The target was the YcgL domain-containing protein CGSHiEE_04830 from Haemophilus influenzae, possibly a single domain of it.

Target sequence: MLCAIYKSKKKLGSYLYVANREDFSLVPSVLLEHFGKPELVMMFNLLGRKALYNVDCNEVLETIKRQGFYLQIAKQDDGLFNSLSEIK

Starting antibody Fv: VH: EVQLVESGAEVKKPGSSVKVSCKASGDTLSNYVISWVRQAPGQGLEWMGGIIHSLGLENYAQKFQGRVTITADESTSTAYMELSSLRSEDTAVYYCARGRYDRSSSGMKYYGMDVWGQGTTVTVSS VL: QSALTQPASVSGSLGQSVTISCTGSSSDPLFLLTVSWYQQHPGKAPNLMIYDTNRASGVSNRFSGSKSGNTASLTISGLQAEDEADYYCSSYLVPELSVFGGGTKLTVL

Structure prediction before any mutation:
């Protein structure tokens, strides 16, 4: 399963994962406002053999299936994105 | 206008399960957020879980994870909430509610729970 | 985990204004990213009054919602007897995952 990974210029070290490239329609609008303009980093195969640094691919896959996106927050970032990353 | 009609009151023993239905009249449920909210006697509102059936999305409050299942049947415009392993503290009125949402390139916007069922009283006693 | 804190009760006289607060349990502004307000009369289902800072359809302009920092507020002006009810704030992370405040009983004097 491919996902599209985007970085945030406003919240450095934060990444947004969506199932389909350029489709943010399941991401809360207020989250997108805080994240800023998403900048594509890569397409990634969550079921492939490669791993992501500091990210559990199974958690990402399950979260995207459950809510339509996954938010990776920067370490020691503020709590702004923490409640969304705690959705299990 | 849309109305949500819930199933009748139930008396249950501890350890059993209850399944409450919520039927929409005048519209379908598949393109809305369908939420279940309960209220114990003299207490506040407690959100249990919600689904968006047409998108295959669902979430449950952590407190109820593993005990609650929310489903929908498009053909009958009916949603269901099943709560298992009942305890006396599960005695409450159980509401279903629906809410509208919009999807766009700017993300998802939610408009709150604008239609509520009348509530189903579930009593758990030995 | 996170709770929304409301005062247990507030009161106001007929014709006056009252404000009900809803405060996130932490400094995380995400708890108040989108807040809705519900009115509940005894024995009745809740009724949506405010979503974010907008009035729901059919709601009197005497009701208004606002937010600042980690506190959202519901203001009711020109208090009437039928405004006596319980009021709940709710915040959501995604549409299918929400949390309610503890509720506020409004007494109209």
């Amino acid at each position: 399963m491919l996902c599209a990974i985007y970085k945030s210029k406003k919240k450095l070290g934060s990444y947004l994962y969506v199932a389909n490239r350029e489709d943010f329609s399941l991401v809360p609008s207020v989250l997108l406002e805080h994240f800023g303009k998403p900048e594509l980093v890569m397409m990634f195969n969550l079921l492939g053999r490669k791993a992501l640094y500091n990210v559990d691919c199974n958690e990402v896959l399950e979260t995207i299936k459950r809510q339509g996106f996954y938010l990776q927050i920067a370490k020691q970032d503020d709590g702004l994105f923490n409640s969304l990353s705690e959705i299990k | 206008e849309v109305q949500l009609v819930e199933s009748g009151a139930e008396v249950k023993k501890p350890g059993s399960s209850v399944k409450v239905s919520c039927k929409a009249s005048g519209d379908t449920l598949s393109n809305y957020v369908i939420s279940w909210v309960r209220q114990a006697p003299g207490q506040g509102l407690e959100w249990m879980g919600g689904i968006i059936h047409s998108l295959g999305l669902e979430n449950y409050a952590q407190k109820f994870q593993g005990r609650v299942t929310i489903t929908a049947d498009e053909s009958t415009s009916t949603a269901y909430m099943e709560l298992s392993s009942l305890r006396s503290e599960d005695t409450a009125v159980y509401y279903c509610a629906r809410g509208r949402y919009d999807r766009s390139s700017s993300g998802m916007k939610y408009y709150g729970m604008d239609v509520w069922g009348q509530g189903t009283t579930v009593t758990v006693s030995s | 985990q996170s709770a929304l804190t409301q005062p247990a009760s507030v009161s106001g006289s007929l014709g006056q204004s009252v404000t009900i607060s809803c405060t996130g349990s932490s400094s995380d502004p995400l708890f108040l990213l989108t807040v809705s307000w519900y009115q509940q009369h005894p024995g009745k289902a809740p009724n949506l009054m405010i979503y974010d800072t907008n009035r729901a359809s059919g709601v009197s302009n005497r009701f208004s919602g606002s937010k600042s920092g980690n506190t959202a507020s519901l203001t009711i002006s020109g208090l009437q007897a039928e405004d006596e009810a319980d009021y709940y704030c709710s915040s959501y992370l995604v549409p299918e995952l929400s949390v309610f405040g503890g509720g506020t009983k409004l007494t109209v004097l």

The site included the target's Ser25 to Pro28 loop, the following helix, Arg66 to Phe69, and the C-terminal tail. Heavy CDR-H2 and CDR-H3 gathered around target Leu26, while the light chain met Pro28, Val30, Phe69 and the tail. Numbering is sequential along each chain. All structures and changes in binding below were predicted by computation, not measured.

## Design 1: heavy 106

Valine in place of heavy Ser106 left predicted affinity about level. Both side chains only grazed target Ser29 and Leu32 from CDR-H3, so the added hydrophobic surface probably found little to cover. The starting antibody remained the current lead.

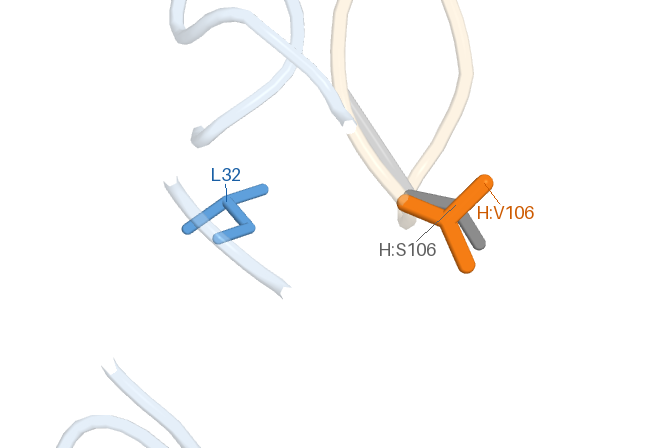
Valine (new, orange) in place of heavy Ser106 (old, gray), beside target Leu32 (blue). Throughout, dashed lines are the polar contacts of just the one model drawn; the description keeps to bonds found in a majority of the models.

## Design 2: heavy 107

Methionine in place of heavy Gly107 ranked far worse. Glycine had lightly touched target Phe24, Ser25, Val27, Ser29 and Leu32, possibly leaving no room for a long side chain. The variant gave no reliable pose to confirm this.

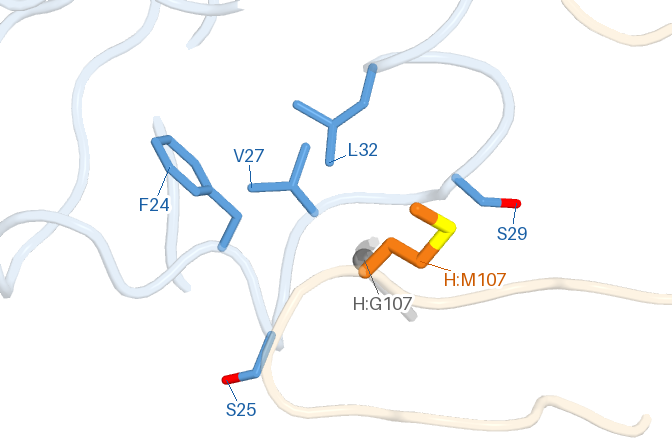
Methionine in place of heavy Gly107, with target Phe24, Ser25, Val27, Ser29 and Leu32.

## Design 3: heavy 106

With arginine in place of heavy Ser106, computed binding hardly moved. Like serine, it only brushed target Ser29 and Leu32, and its charge found no partner.

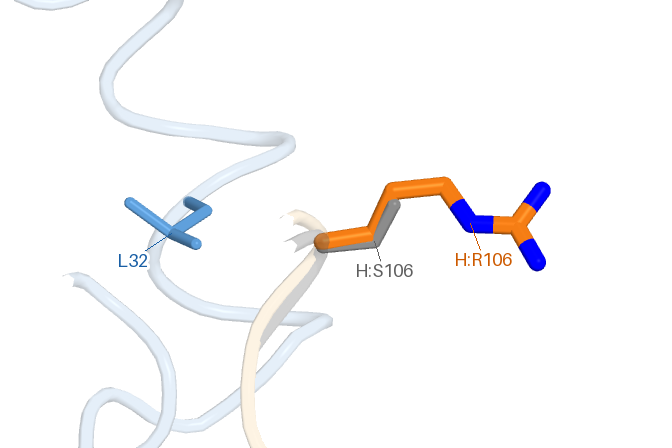
Arginine in place of heavy Ser106, beside target Leu32.

## Design 4: heavy 108

Histidine in place of heavy Met108 weakened the modelled interaction. Methionine had rested against target Leu26 while its backbone hydrogen-bonded to those of Val27 and Ser29. A rigid, polar ring may have suited that spot poorly, but the new complex was too uncertain to interpret.

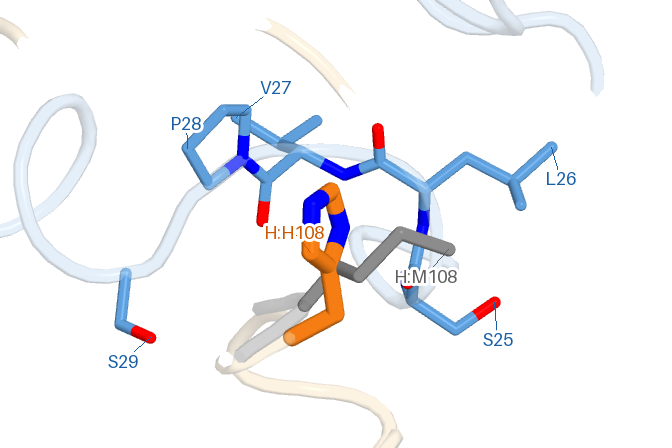
Histidine in place of heavy Met108, along target Ser25 to Ser29.

## Design 5: heavy 108 and light 96

Serine in place of heavy Met108, with proline in place of light Glu96, ranked about the same. Serine preserved the contact with target Leu26 and the backbone bonds, suggesting that methionine's length was dispensable. In CDR-L3, proline gave up only a faint contact with target Arg66 and Gln67.

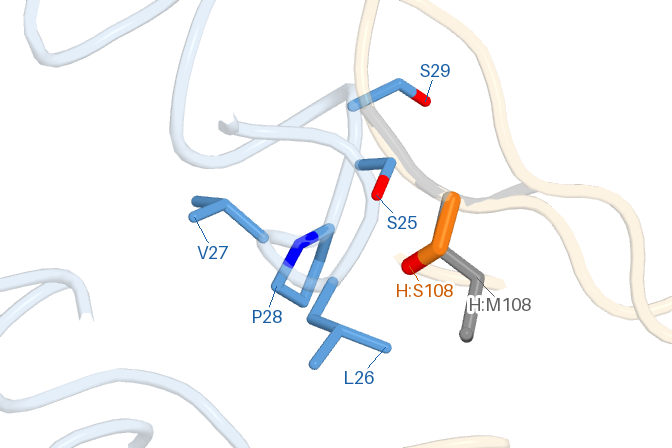
Serine in place of heavy Met108, along target Ser25 to Ser29.

## Design 6: light 28

Phenylalanine in place of light Asp28 made little difference to predicted affinity. The CDR-L1 aspartate had touched target Leu80 and hydrogen-bonded to its backbone, whereas phenylalanine held no lasting contact. The pose shifted, and new contacts, including light Leu32 with target His34, may have compensated.

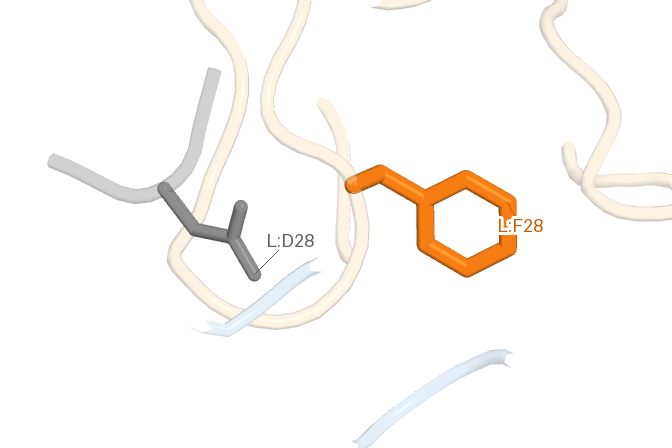
Phenylalanine in place of light Asp28, with the old binder overlaid on the new pose and no target residue near enough to draw.

## Design 7: light 29

Isoleucine in place of light Pro29 raised predicted affinity slightly. Proline had lacked a consistent partner, while isoleucine reached target Ile73. That hydrophobic pairing perhaps just outweighed light-chain contacts lost at target Val30, Leu80 and Leu84. This became the current lead.

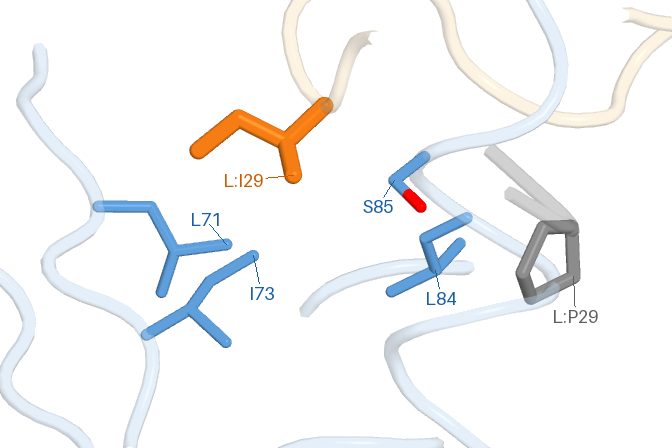
Isoleucine in place of light Pro29, with target Leu71, Ile73, Leu84 and Ser85, the old binder overlaid on the new pose.

## Design 8: heavy 106

With tyrosine in place of heavy Ser106, computed binding went down. The position still only skimmed target Ser29 and Leu32, but the pose moved and heavy Asn59 lost its hydrogen bond and packing with target Arg66. Since valine and arginine had been tolerated, the rigid ring was a plausible cause.

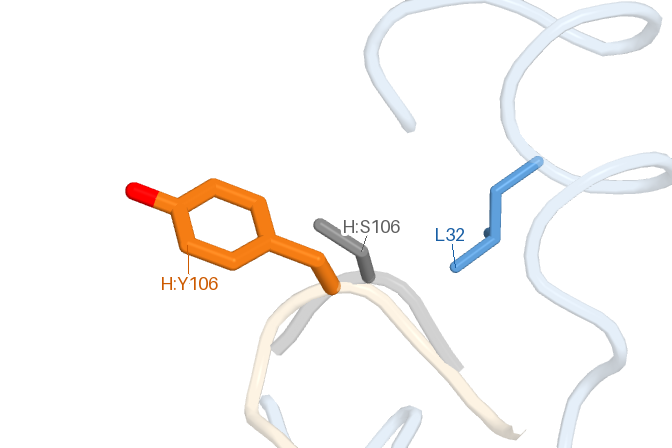
Tyrosine in place of heavy Ser106, beside target Leu32.

## Design 9: heavy 108 and light 29

Isoleucine in place of heavy Met108, with proline back in place of light Ile29, strengthened the modelled interaction. Heavy Ile108 kept the backbone bonds and extended its packing from target Leu26 to Val27 and Pro28, suggesting that a branched hydrophobe fitted this loop. In the shifted pose, light residue 29 exchanged target Ile73 for Leu80. Neither substitution was isolated, and both passed into the current lead.

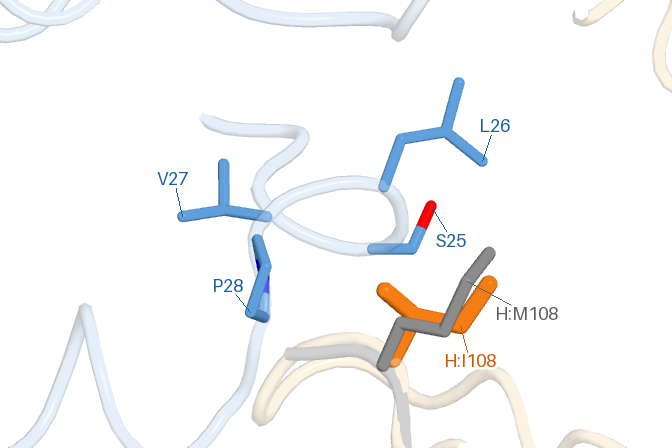
Isoleucine in place of heavy Met108, along target Ser25 to Pro28.

## Design 10: light 94

Tyrosine in place of light Val94 left computed binding essentially unchanged. The larger CDR-L3 side chain kept target Phe69 and added Gln67. Losses elsewhere, including heavy Arg103's salt bridge to target Asp23, may have offset this. Valine stayed.

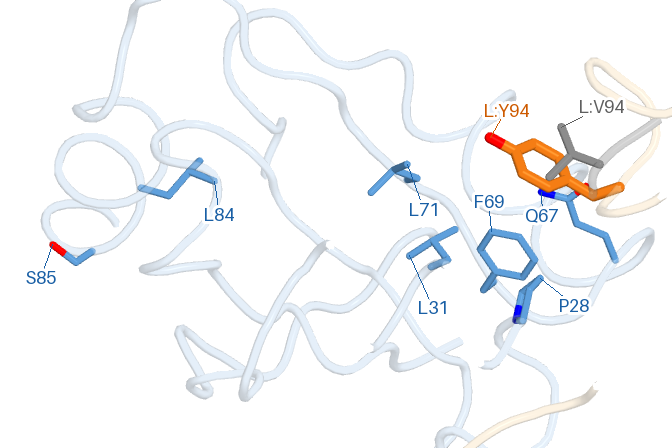
Tyrosine in place of light Val94, with target residues including Leu31, Gln67, Phe69 and Leu71.

## Design 11: light 97

Asparagine in place of light Leu97 ranked slightly better and joined the current lead. Leucine had by then no stable contact, while asparagine lightly met target Arg66 and Gln67. An amide may have suited those polar neighbours, but heavy Arg103's salt bridge to target Asp23 was lost, so the contacts did not clearly explain the gain.

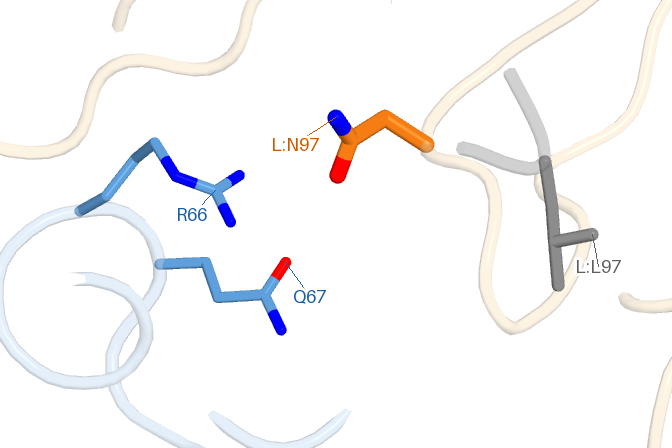
Asparagine in place of light Leu97, with target Arg66 and Gln67, the old binder overlaid on the new pose.

## Design 12: light 30

With glutamine in place of light Leu30, predicted affinity held steady. The residue moved from target His34 to Ile87 as the pose changed. Heavy Asn59 and Gln62 gained hydrogen bonds to target Lys88 while heavy Leu57 left target Leu26, apparently an even trade.

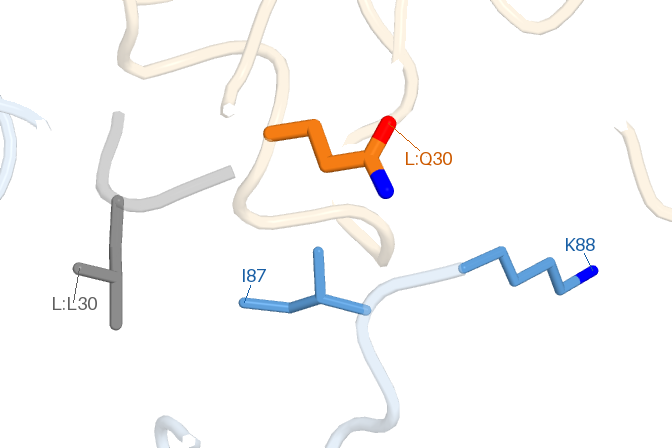
Glutamine in place of light Leu30, with target Ile87 and Lys88, the old binder overlaid on the new pose.

## Design 13: light 94

Isoleucine in place of light Val94 ranked level with the current lead, where valine lay against target Leu71. In a shifted pose, isoleucine met target Pro28, Leu31, Phe69 and Leu84 and formed a backbone hydrogen bond with Lys88. Why this broader contact brought no gain was unclear.

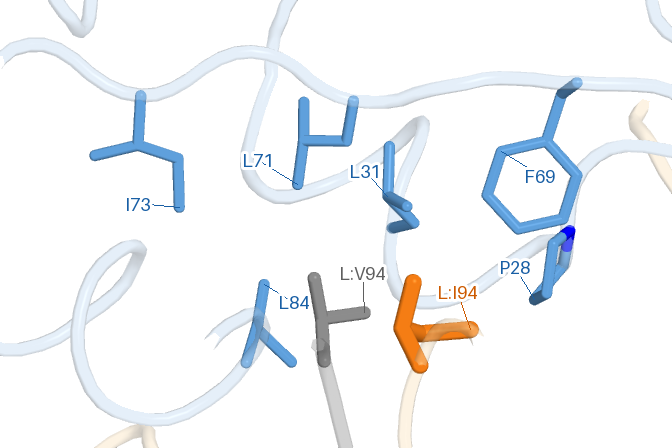
Isoleucine in place of light Val94, with target residues including Pro28, Leu31, Phe69 and Leu84.

## Design 14: light 94

Tyrosine in place of light Val94, now alongside light Asn97, gave higher predicted affinity and became the current lead. The pose shifted, and where valine had touched only target Leu71, tyrosine nestled among Leu31, Phe69, Leu71 and Ile73 and hydrogen-bonded to the Leu71 backbone. Light Tyr92 also reached target Leu31. The same substitution had been neutral in design 10, so its benefit seemed to depend on Asn97 or the accompanying pose.

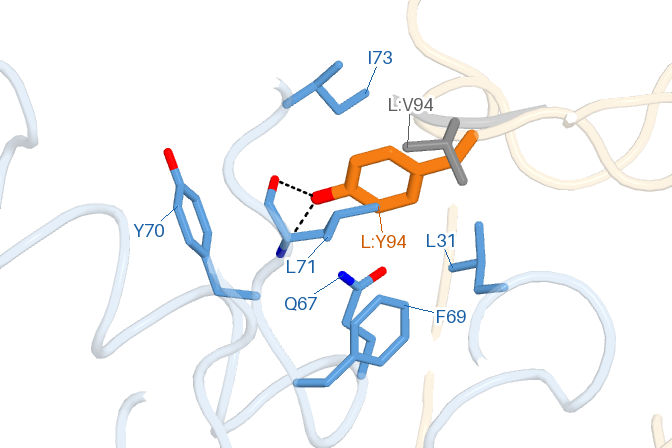
Tyrosine in place of light Val94, with target residues including Leu31, Phe69, Leu71 and Ile73.

## Design 15: light 29 and 94

With leucine in place of light Pro29 and valine in place of light Tyr94, predicted affinity fell. In an altered pose, residue 29 traded a backbone hydrogen bond to target His34 for packing against Asp78, Leu80 and Phe81. Valine met target Pro28, Phe69 and Glu86 but lacked tyrosine's hold on Leu31, Leu71 and Ile73. Either substitution could have contributed.

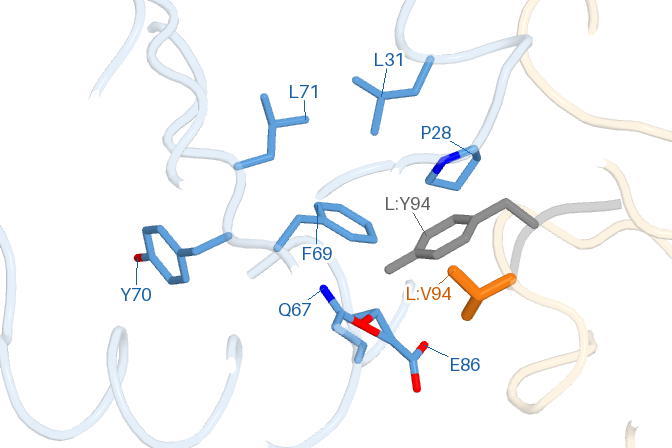
Valine in place of light Tyr94, with target residues including Pro28, Phe69, Leu71 and Glu86.

## Design 16: light 94

Asparagine in place of light Tyr94 made the modelled interaction weaker. It retained none of tyrosine's contacts, and light Tyr92 came away from target Pro28 and Leu31. A small polar amide was apparently no match for the ring on this hydrophobic patch.

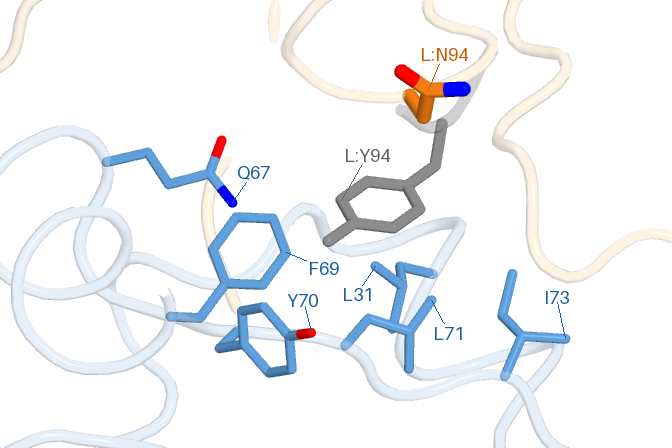
Asparagine in place of light Tyr94, with target residues including Leu31, Phe69, Leu71 and Ile73.

## Design 17: heavy 55

Tryptophan in place of heavy Leu55 sent computed binding sharply down. The CDR-H2 leucine had made only glancing contact with target Leu26. The bulky indole may have crowded that region, although no dependable pose emerged to show it.

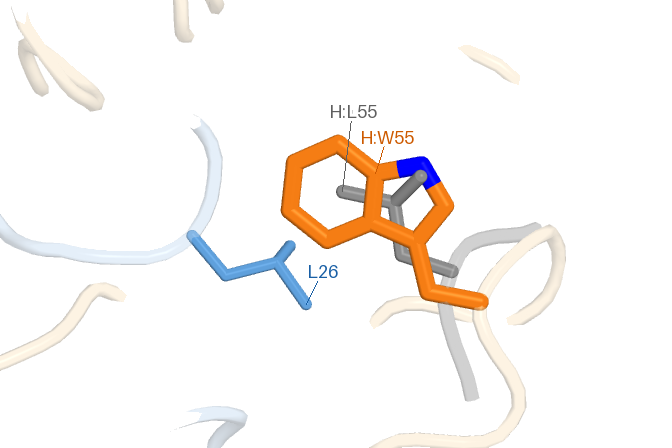
Tryptophan in place of heavy Leu55, beside target Leu26.

## The resulting antibody

Design 14 was the best overall and ranked far better than the start, with a moderately confident predicted interface. It carried isoleucine in place of heavy Met108, tyrosine in place of light Val94 and asparagine in place of light Leu97.

Final sequence: VH: EVQLVESGAEVKKPGSSVKVSCKASGDTLSNYVISWVRQAPGQGLEWMGGIIHSLGLENYAQKFQGRVTITADESTSTAYMELSSLRSEDTAVYYCARGRYDRSSSGIKYYGMDVWGQGTTVTVSS VL: QSALTQPASVSGSLGQSVTISCTGSSSDPLFLLTVSWYQQHPGKAPNLMIYDTNRASGVSNRFSGSKSGNTASLTISGLQAEDEADYYCSSYLYPENSVFGGGTKLTVL

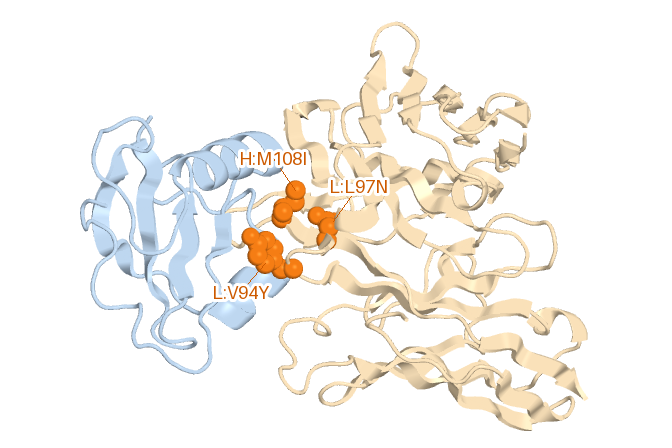
The final complex, with the target pale blue, the binder pale orange and side chains differing from the start as orange spheres.

## What the predictions favoured

The predictions favoured two anchors. One was heavy 108, backbone-bonded to target Val27 and Ser29, preferably with a branched hydrophobe covering Leu26 to Pro28, although isoleucine was never tested alone. The other was light 94, where tyrosine supplied a ring for target Leu31, Phe69, Leu71 and Ile73 and a hydrogen bond to the target backbone. It helped only once light 97 was the small, polar asparagine.

Around these, heavy Leu57 and Arg103 covered target Leu26, and heavy Glu58 and Asn59 hydrogen-bonded to target Arg66. Light Pro29, Leu30 and Leu33 met target His34, and light Tyr92 lay on target Pro28 and Leu31.

The predictions disfavoured methionine at heavy 107, tryptophan at heavy 55, tyrosine at heavy 106, histidine at heavy 108 and asparagine at light 94. Extra contacts with the target's tail brought no consistent rise in predicted affinity.